Researcher: The target is isochorismatase from Streptomyces.

Target sequence: MNDSTEQTRAAGGPPVTGDQLRATLAGLIGISPDEIEDDANLIHLGLQSLQVMRLATRWRRAGLEVSFGDLAADPTFAAWNDRITRELAKTSA

Starting minibinder: SLVINMNKKQKKRFRGLLKKIKKLIKEAGGDSDPIDPDIDLSDPKESNDALEKAFLYYEEYNKEMPKKIRKEFHEALQKLWKIMVEADQN

Modeller: Every structure here, and every gain, loss or lack of change in binding, is a computed estimate rather than a measurement.

Researcher: With p.Leu56Phe in the binder's second helix, what outcome for binding would you anticipate?

Modeller: A large predicted decline. Leu56 only grazes the target's Thr57 and Arg61, yet the phenylalanine variant has no reliable bound arrangement. A rigid ring may be hard to fit at this edge. The starting design remains the parent.

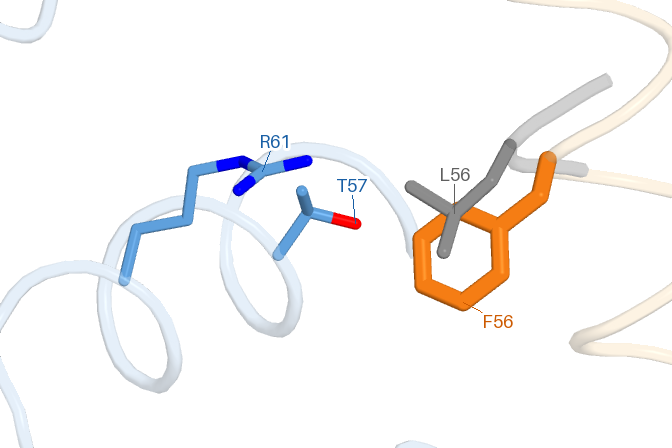
The binder's p.Leu56Phe beside target Thr57 and Arg61, with the old side chain gray, the new one orange and target residues blue. Throughout, dashed lines are the polar contacts of just the one model drawn; the description keeps to bonds found in a majority of the models.

Researcher: Does the variant with p.Glu52Val and p.Leu77Ile hold the target more tightly?

Modeller: Seemingly not; its modelled grip loosens greatly, and the parent stays. Glu52, in helix 2, forms a salt bridge with target Arg60 and rests against target Phe68. Leu77, in helix 3, brushes the target's Leu50 and Met53. The variant cannot be placed with confidence. Valine's inability to pair with arginine is a plausible cause, though both new residues also branch near the backbone, which helices tend to disfavor.

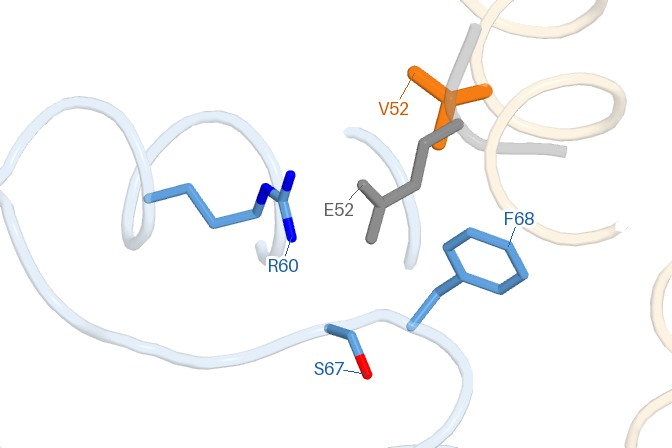
The binder's p.Glu52Val with target Arg60, Ser67 and Phe68.

Researcher: Is binding enhanced by p.Ser1Tyr?

Modeller: No, it is predicted to be greatly diminished, so serine stays. Ser1, at the tip of the binder's opening loop, has only glancing contact with target Asp70 and Arg83. With tyrosine, no convincing complex emerges, which such faint contacts don't explain.

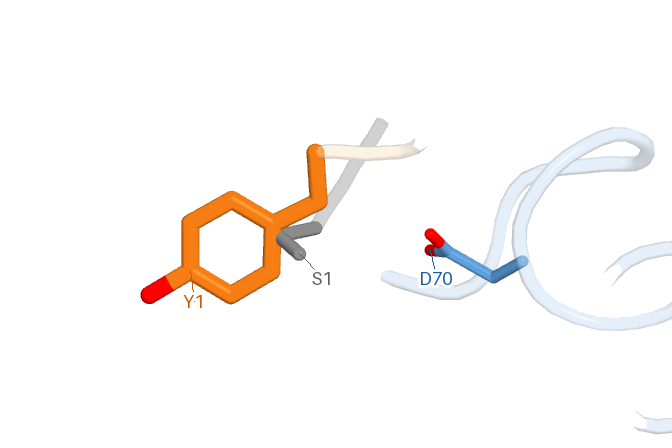
The binder's p.Ser1Tyr with target Asp70.

Researcher: Say whether p.Glu59Leu with p.Leu77Phe raises binding.

Modeller: It doesn't; it lowers predicted binding sharply, and neither mutation is kept. Glu59, in helix 2, lies against target Arg54 and pairs with its charge. Leucine cannot make that salt bridge, while phenylalanine adds bulk near the target's Leu50 and Met53. Either change could be why the variant finds no dependable fit.

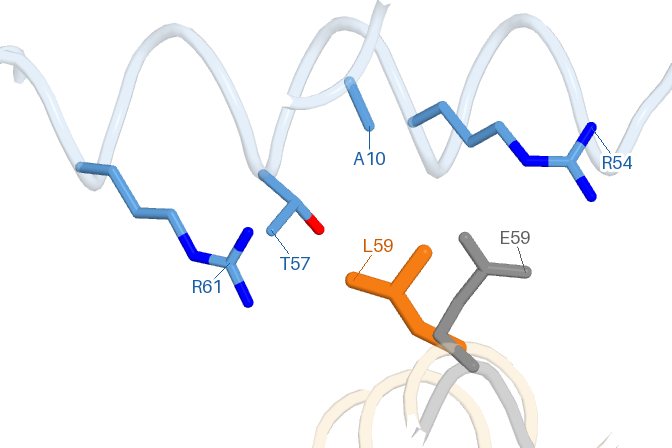
The binder's p.Glu59Leu, overlaid on the parent's pose, with target Arg54, Thr57 and Arg61.

Researcher: After p.Phe55Trp, does the binder attach better than before?

Modeller: No, it is expected to attach far less well, so the parent stands. Phe55 reaches from helix 2 to nestle among the target's Leu50, Met53, Arg54 and Phe68. With tryptophan the binder's placement becomes uncertain, suggesting that this largely hydrophobic site cannot accommodate the larger double ring.

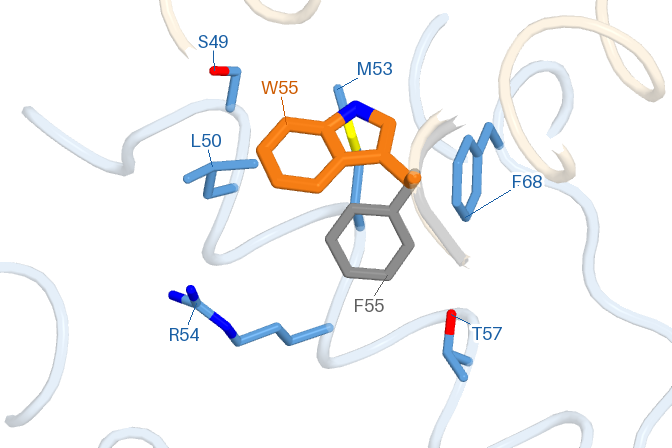
The binder's p.Phe55Trp, overlaid on the parent's pose, with target Leu50, Met53, Arg54 and Phe68.

Researcher: Do p.Trp81Phe and p.Lys82Leu compromise binding relative to the parent?

Modeller: No, they bring a large predicted improvement, and this variant becomes the parent. In helix 3, Phe81 keeps tryptophan's contacts with target Ser49, Val52, Met53 and Ala72, though here it misses Phe68. Lys82 has no lasting contact, whereas Leu82 lightly meets target Ile43 and Ser49. The binder's Ile4 also settles against target Gly69, and its Gln78 against target Ser49. A smaller ring with a nonpolar neighbor may seat the helix better, but the credit belongs to the pair.

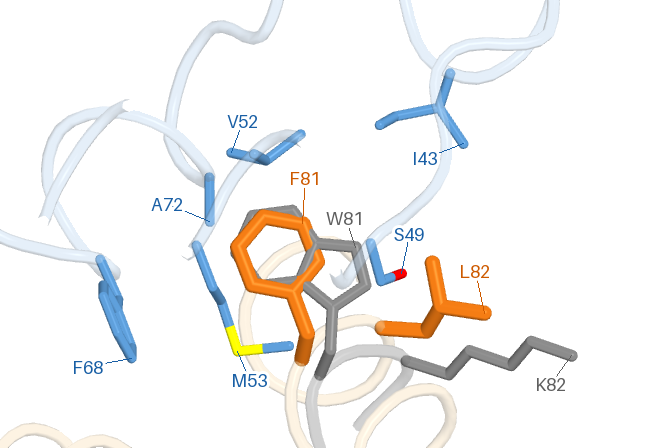
The binder's p.Trp81Phe and p.Lys82Leu with target Ile43, Ser49, Val52, Met53, Phe68 and Ala72.

Researcher: What would you anticipate from p.Phe55Trp together with p.Leu82Ser?

Modeller: A steep decline in predicted binding, so both are dropped. Tryptophan again replaces the ring lying against target Leu50, Met53, Arg54 and Phe68, and serine removes the nonpolar side chain near target Ile43. No trustworthy complex results. Tryptophan alone is damaging in the starting design, so it may suffice here; serine's share is unknown.

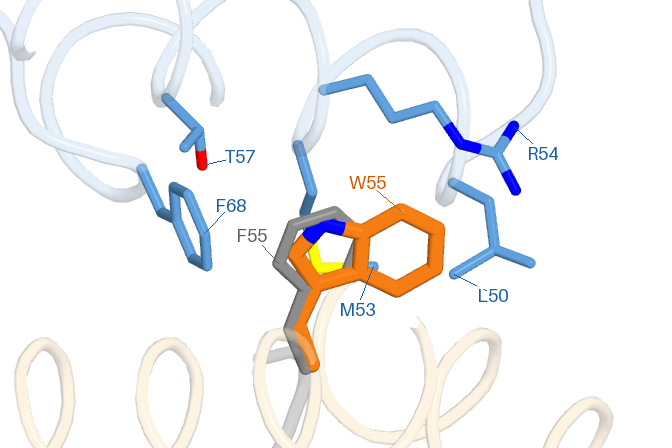
The binder's p.Phe55Trp, superimposed on the parent's pose, with target Leu50, Met53, Arg54, Thr57 and Phe68.

Researcher: Does the variant with p.Pro34Ile and p.Gln78Ser hold on more tightly?

Modeller: Seemingly yes, by the prediction, and it becomes the parent. Binder position 34 sits in a loop and makes no sustained target contact with either residue. In helix 3, Gln78 presses against target Ser49, while the shorter Ser78 only skims Ser49 and Leu50. Less crowding or an altered loop might help, but the contacts don't account for the gain.

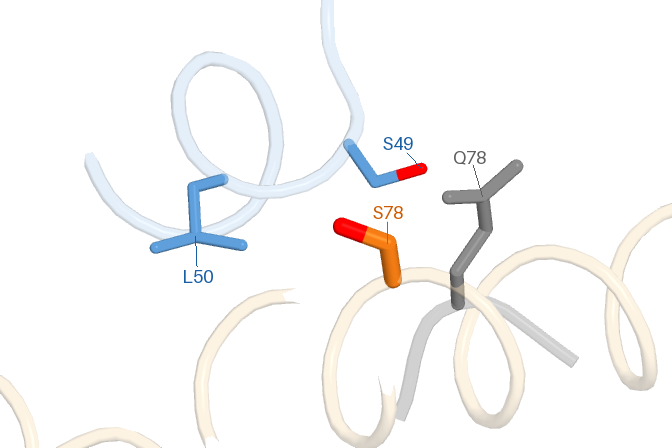
The binder's p.Gln78Ser with target Ser49 and Leu50.

Researcher: Is binding enhanced by p.Ser1Glu?

Modeller: No, computed binding is essentially unaltered, and the parent keeps serine. Ser1 now brushes only target Arg83; glutamate brushes both that residue and target Asp70. It forms no salt bridge, so the added charge seems to find little use.

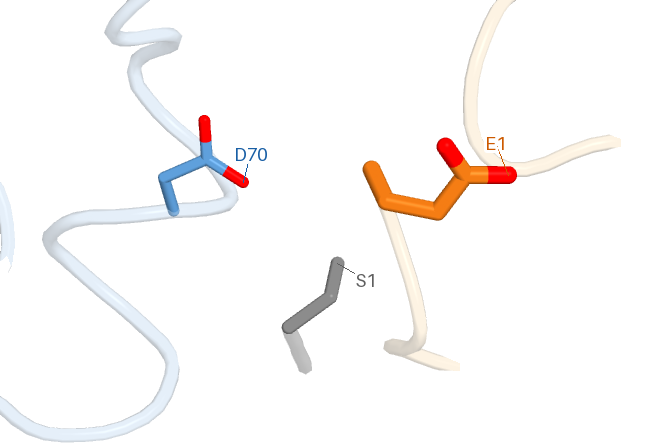
The binder's p.Ser1Glu near target Asp70, with the parent overlaid on the variant's pose.

Researcher: Say whether p.Asp88Ala raises binding.

Modeller: It does in the prediction, and the mutation joins the parent. Near the end of helix 3, both aspartate and alanine sit against target Ala73. A methyl group probably suits that nonpolar partner better than a charge that prefers water, and alanine also favors helices. Elsewhere, binder Glu59 stops packing against target Arg54 but retains their salt bridge.

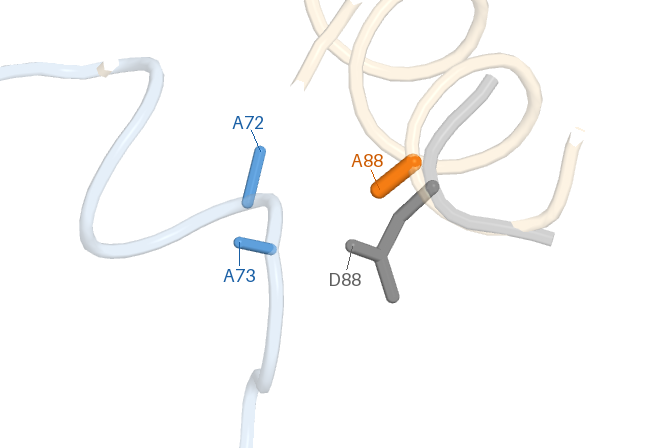
The binder's p.Asp88Ala with target Ala72 and Ala73.

Researcher: After p.Phe55Val and p.Phe81Tyr, does the binder attach better?

Modeller: No, it is predicted to attach far less well, and the parent stays. Val55 meets target Met53 and Thr57, giving up Leu50, Arg54 and Phe68. Tyr81 keeps the partners of Phe81, which in this parent include target Phe68.

The binder also shifts. Its Asn48 loses a hydrogen bond to the target's Gly69 backbone and leans on Ser67 and Phe68, its Leu77 leaves target Leu50, and its Asp49 gains a salt bridge with target Arg60. Valine probably underfills its site, although tyrosine's hydroxyl may carry a cost too.

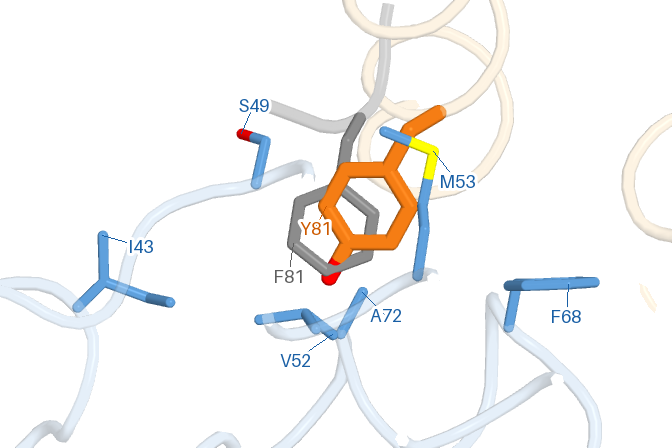
The binder's p.Phe81Tyr with target Ser49, Val52, Met53, Phe68 and Ala72.

Researcher: Do p.Leu51Tyr and p.Phe55Ile compromise binding relative to the parent?

Modeller: Yes, predicted binding suffers badly, and neither is kept. Leu51, in helix 2, contacts target Met53 and Phe68, but tyrosine retains only Phe68. Ile55 holds target Met53 and Phe68 while losing Leu50 and Arg54. Binder Leu77 also parts from target Leu50, and binder Phe81 from target Met53. Together the mutations appear to spoil the fit across the hydrophobic center.

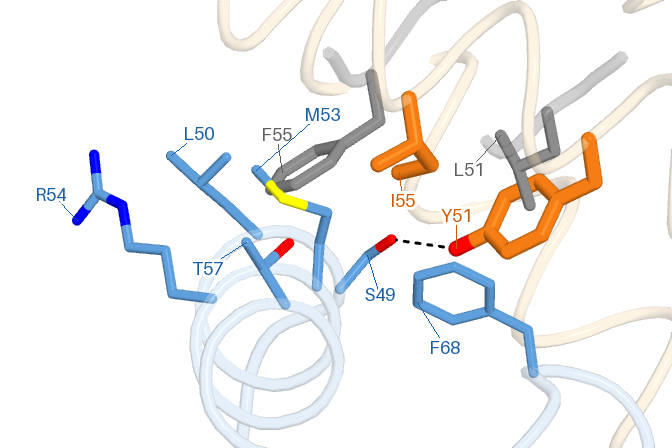
The binder's p.Leu51Tyr and p.Phe55Ile with target Leu50, Met53, Arg54 and Phe68.

Researcher: What outcome would you anticipate for p.Leu51Ile with p.His74Lys?

Modeller: Essentially no change in predicted binding, so the parent is retained. Isoleucine preserves leucine's contacts with target Met53 and Phe68. In helix 3, Lys74 rests on target Leu50 as histidine does, perhaps through the nonpolar part of its chain. Binder Leu77 loses its contact with Leu50 at no evident net cost.

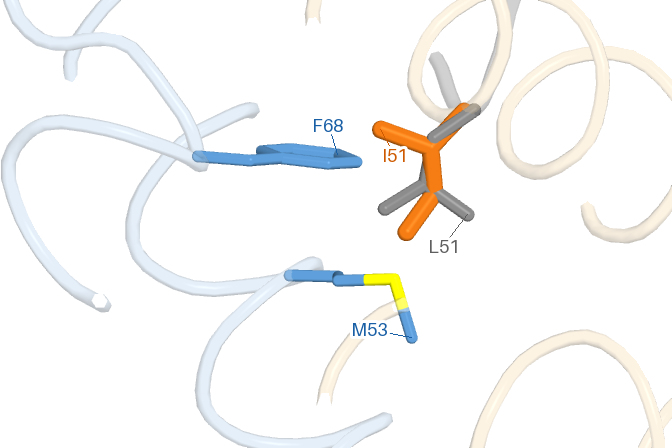
The binder's p.Leu51Ile with target Met53 and Phe68.

Researcher: Does the variant with p.Glu59Phe and p.Phe81Gly grip more tightly?

Modeller: Seemingly not; its computed grip is far looser, and the parent stands. Phenylalanine cannot replace the salt bridge from Glu59 to target Arg54. Glycine removes the ring that meets target Ser49, Val52, Met53, Phe68 and Ala72, and it tends to destabilize helices. No well-defined complex is predicted, and either mutation could be responsible.

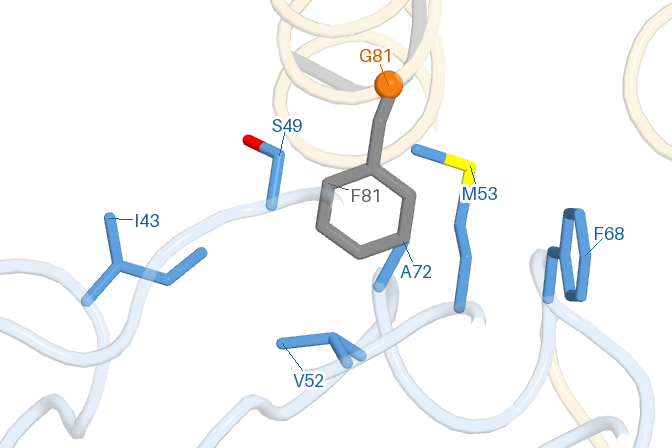
The binder's p.Phe81Gly, overlaid on the parent's pose, with target Ser49, Val52, Met53, Phe68 and Ala72.

Researcher: Is binding enhanced by p.Asn48Tyr with p.Met84Arg?

Modeller: No, modelled binding is greatly diminished, and both are set aside. Asn48, in helix 2, hydrogen-bonds to the target backbone at Phe68 and Gly69; tyrosine merely lies against Ser67 and Phe68. Met84, in helix 3, rests on target Phe68, whereas arginine only grazes Gly69 and Ala72. Binder Glu59 regains packing with target Arg54, and binder Leu77 loses target Leu50. The missing hydrogen bonds and a charge beside a nonpolar patch may both contribute.

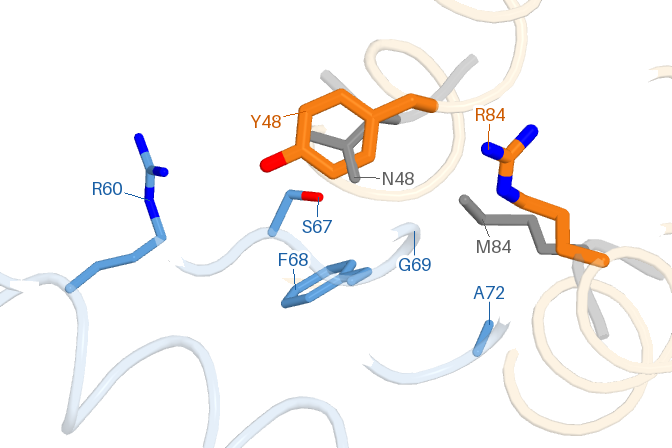
The binder's p.Asn48Tyr and p.Met84Arg with target Ser67, Phe68, Gly69 and Ala72.

Researcher: Say whether p.Leu51Ile alone raises binding.

Modeller: It doesn't; predicted binding is flat, and leucine stays. Both side chains contact target Met53 and Phe68, which suggests that this site accepts either branching pattern in a hydrophobic residue of this size.

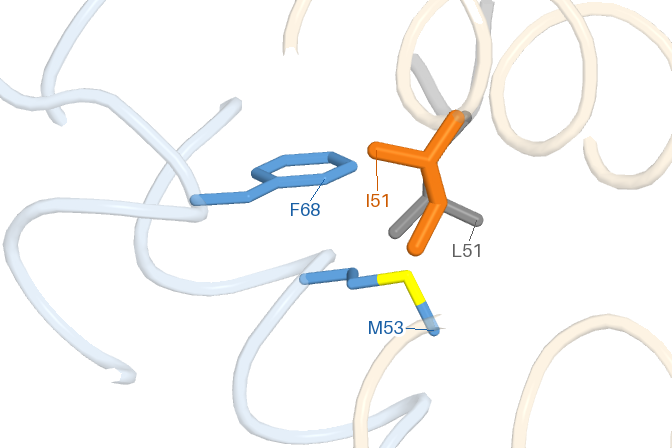
The binder's p.Leu51Ile beside target Met53 and Phe68.

Researcher: After p.Ile4Leu and p.Glu59Asp, does the binder attach better?

Modeller: No, it is expected to attach about as before, so neither is adopted. In the opening loop, Leu4 keeps isoleucine's contacts with target Gly69 and Ala73. The shorter Asp59 loses the salt bridge and only skims target Arg54 and Arg61, while binder Leu77 slips off target Leu50. That bridge therefore seems dispensable, at least in this pairing, where the negative charge remains.

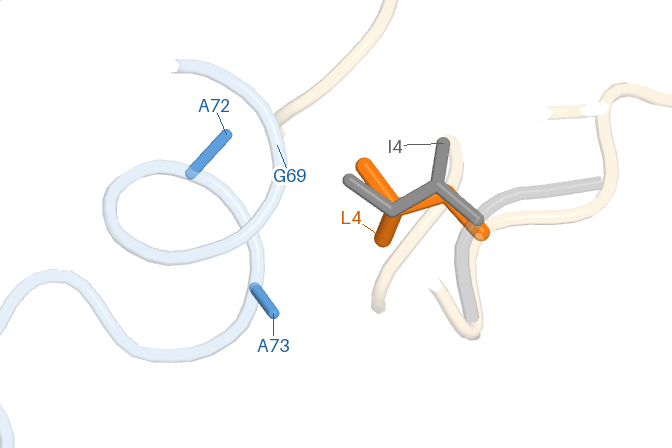
The binder's p.Ile4Leu with target Gly69, Ala72 and Ala73.

Researcher: Which design ranks best overall?

Modeller: The one carrying p.Pro34Ile, p.Gln78Ser, p.Trp81Phe, p.Lys82Leu and p.Asp88Ala. Its predicted binding is far better than the starting design's, and its interface is modelled with confidence.

Its sequence: SLVINMNKKQKKRFRGLLKKIKKLIKEAGGDSDIIDPDIDLSDPKESNDALEKAFLYYEEYNKEMPKKIRKEFHEALSKLFLIMVEAAQN

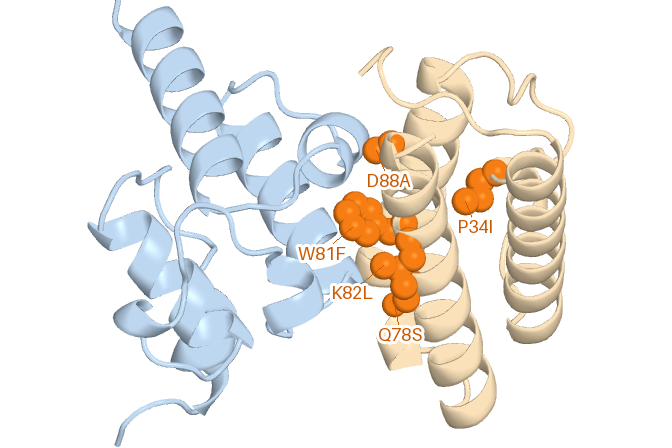
The whole final complex, with the target pale blue, the binder pale orange and side chains that differ from the start as orange spheres.

Researcher: What does this target want from a binder?

Modeller: The predictions favor well-fitted hydrophobic side chains over the target's Leu50, Val52, Met53, Phe68 and Ala72. At the center are the binder's Phe55 and Phe81, with leucine or isoleucine at 51. Around them, binder Tyr58, His74 and Leu77 cover target Leu50, while binder Met84 and Val85 meet target Phe68 and Ala72 respectively. At the edges, the predictions favor alanine at 88 and accept isoleucine or leucine at 4. Leu82, against target Ile43, is favored jointly with Phe81, as is Ser78 with Ile34.

The favored design also keeps polar partners: binder Asn48 for the target backbone at Phe68 and Gly69, Glu52 for target Arg60, and an acidic residue at 59 near target Arg54.

The predictions argue most directly against tryptophan at binder position 55, phenylalanine at 56 and tyrosine at 1. On the less certain evidence of paired mutations, they also disfavor shrinking Phe55, putting tyrosine at 48, 51 or 81, glycine at 81 or arginine at 84, and replacing the acids at 52 and 59 with hydrophobic residues.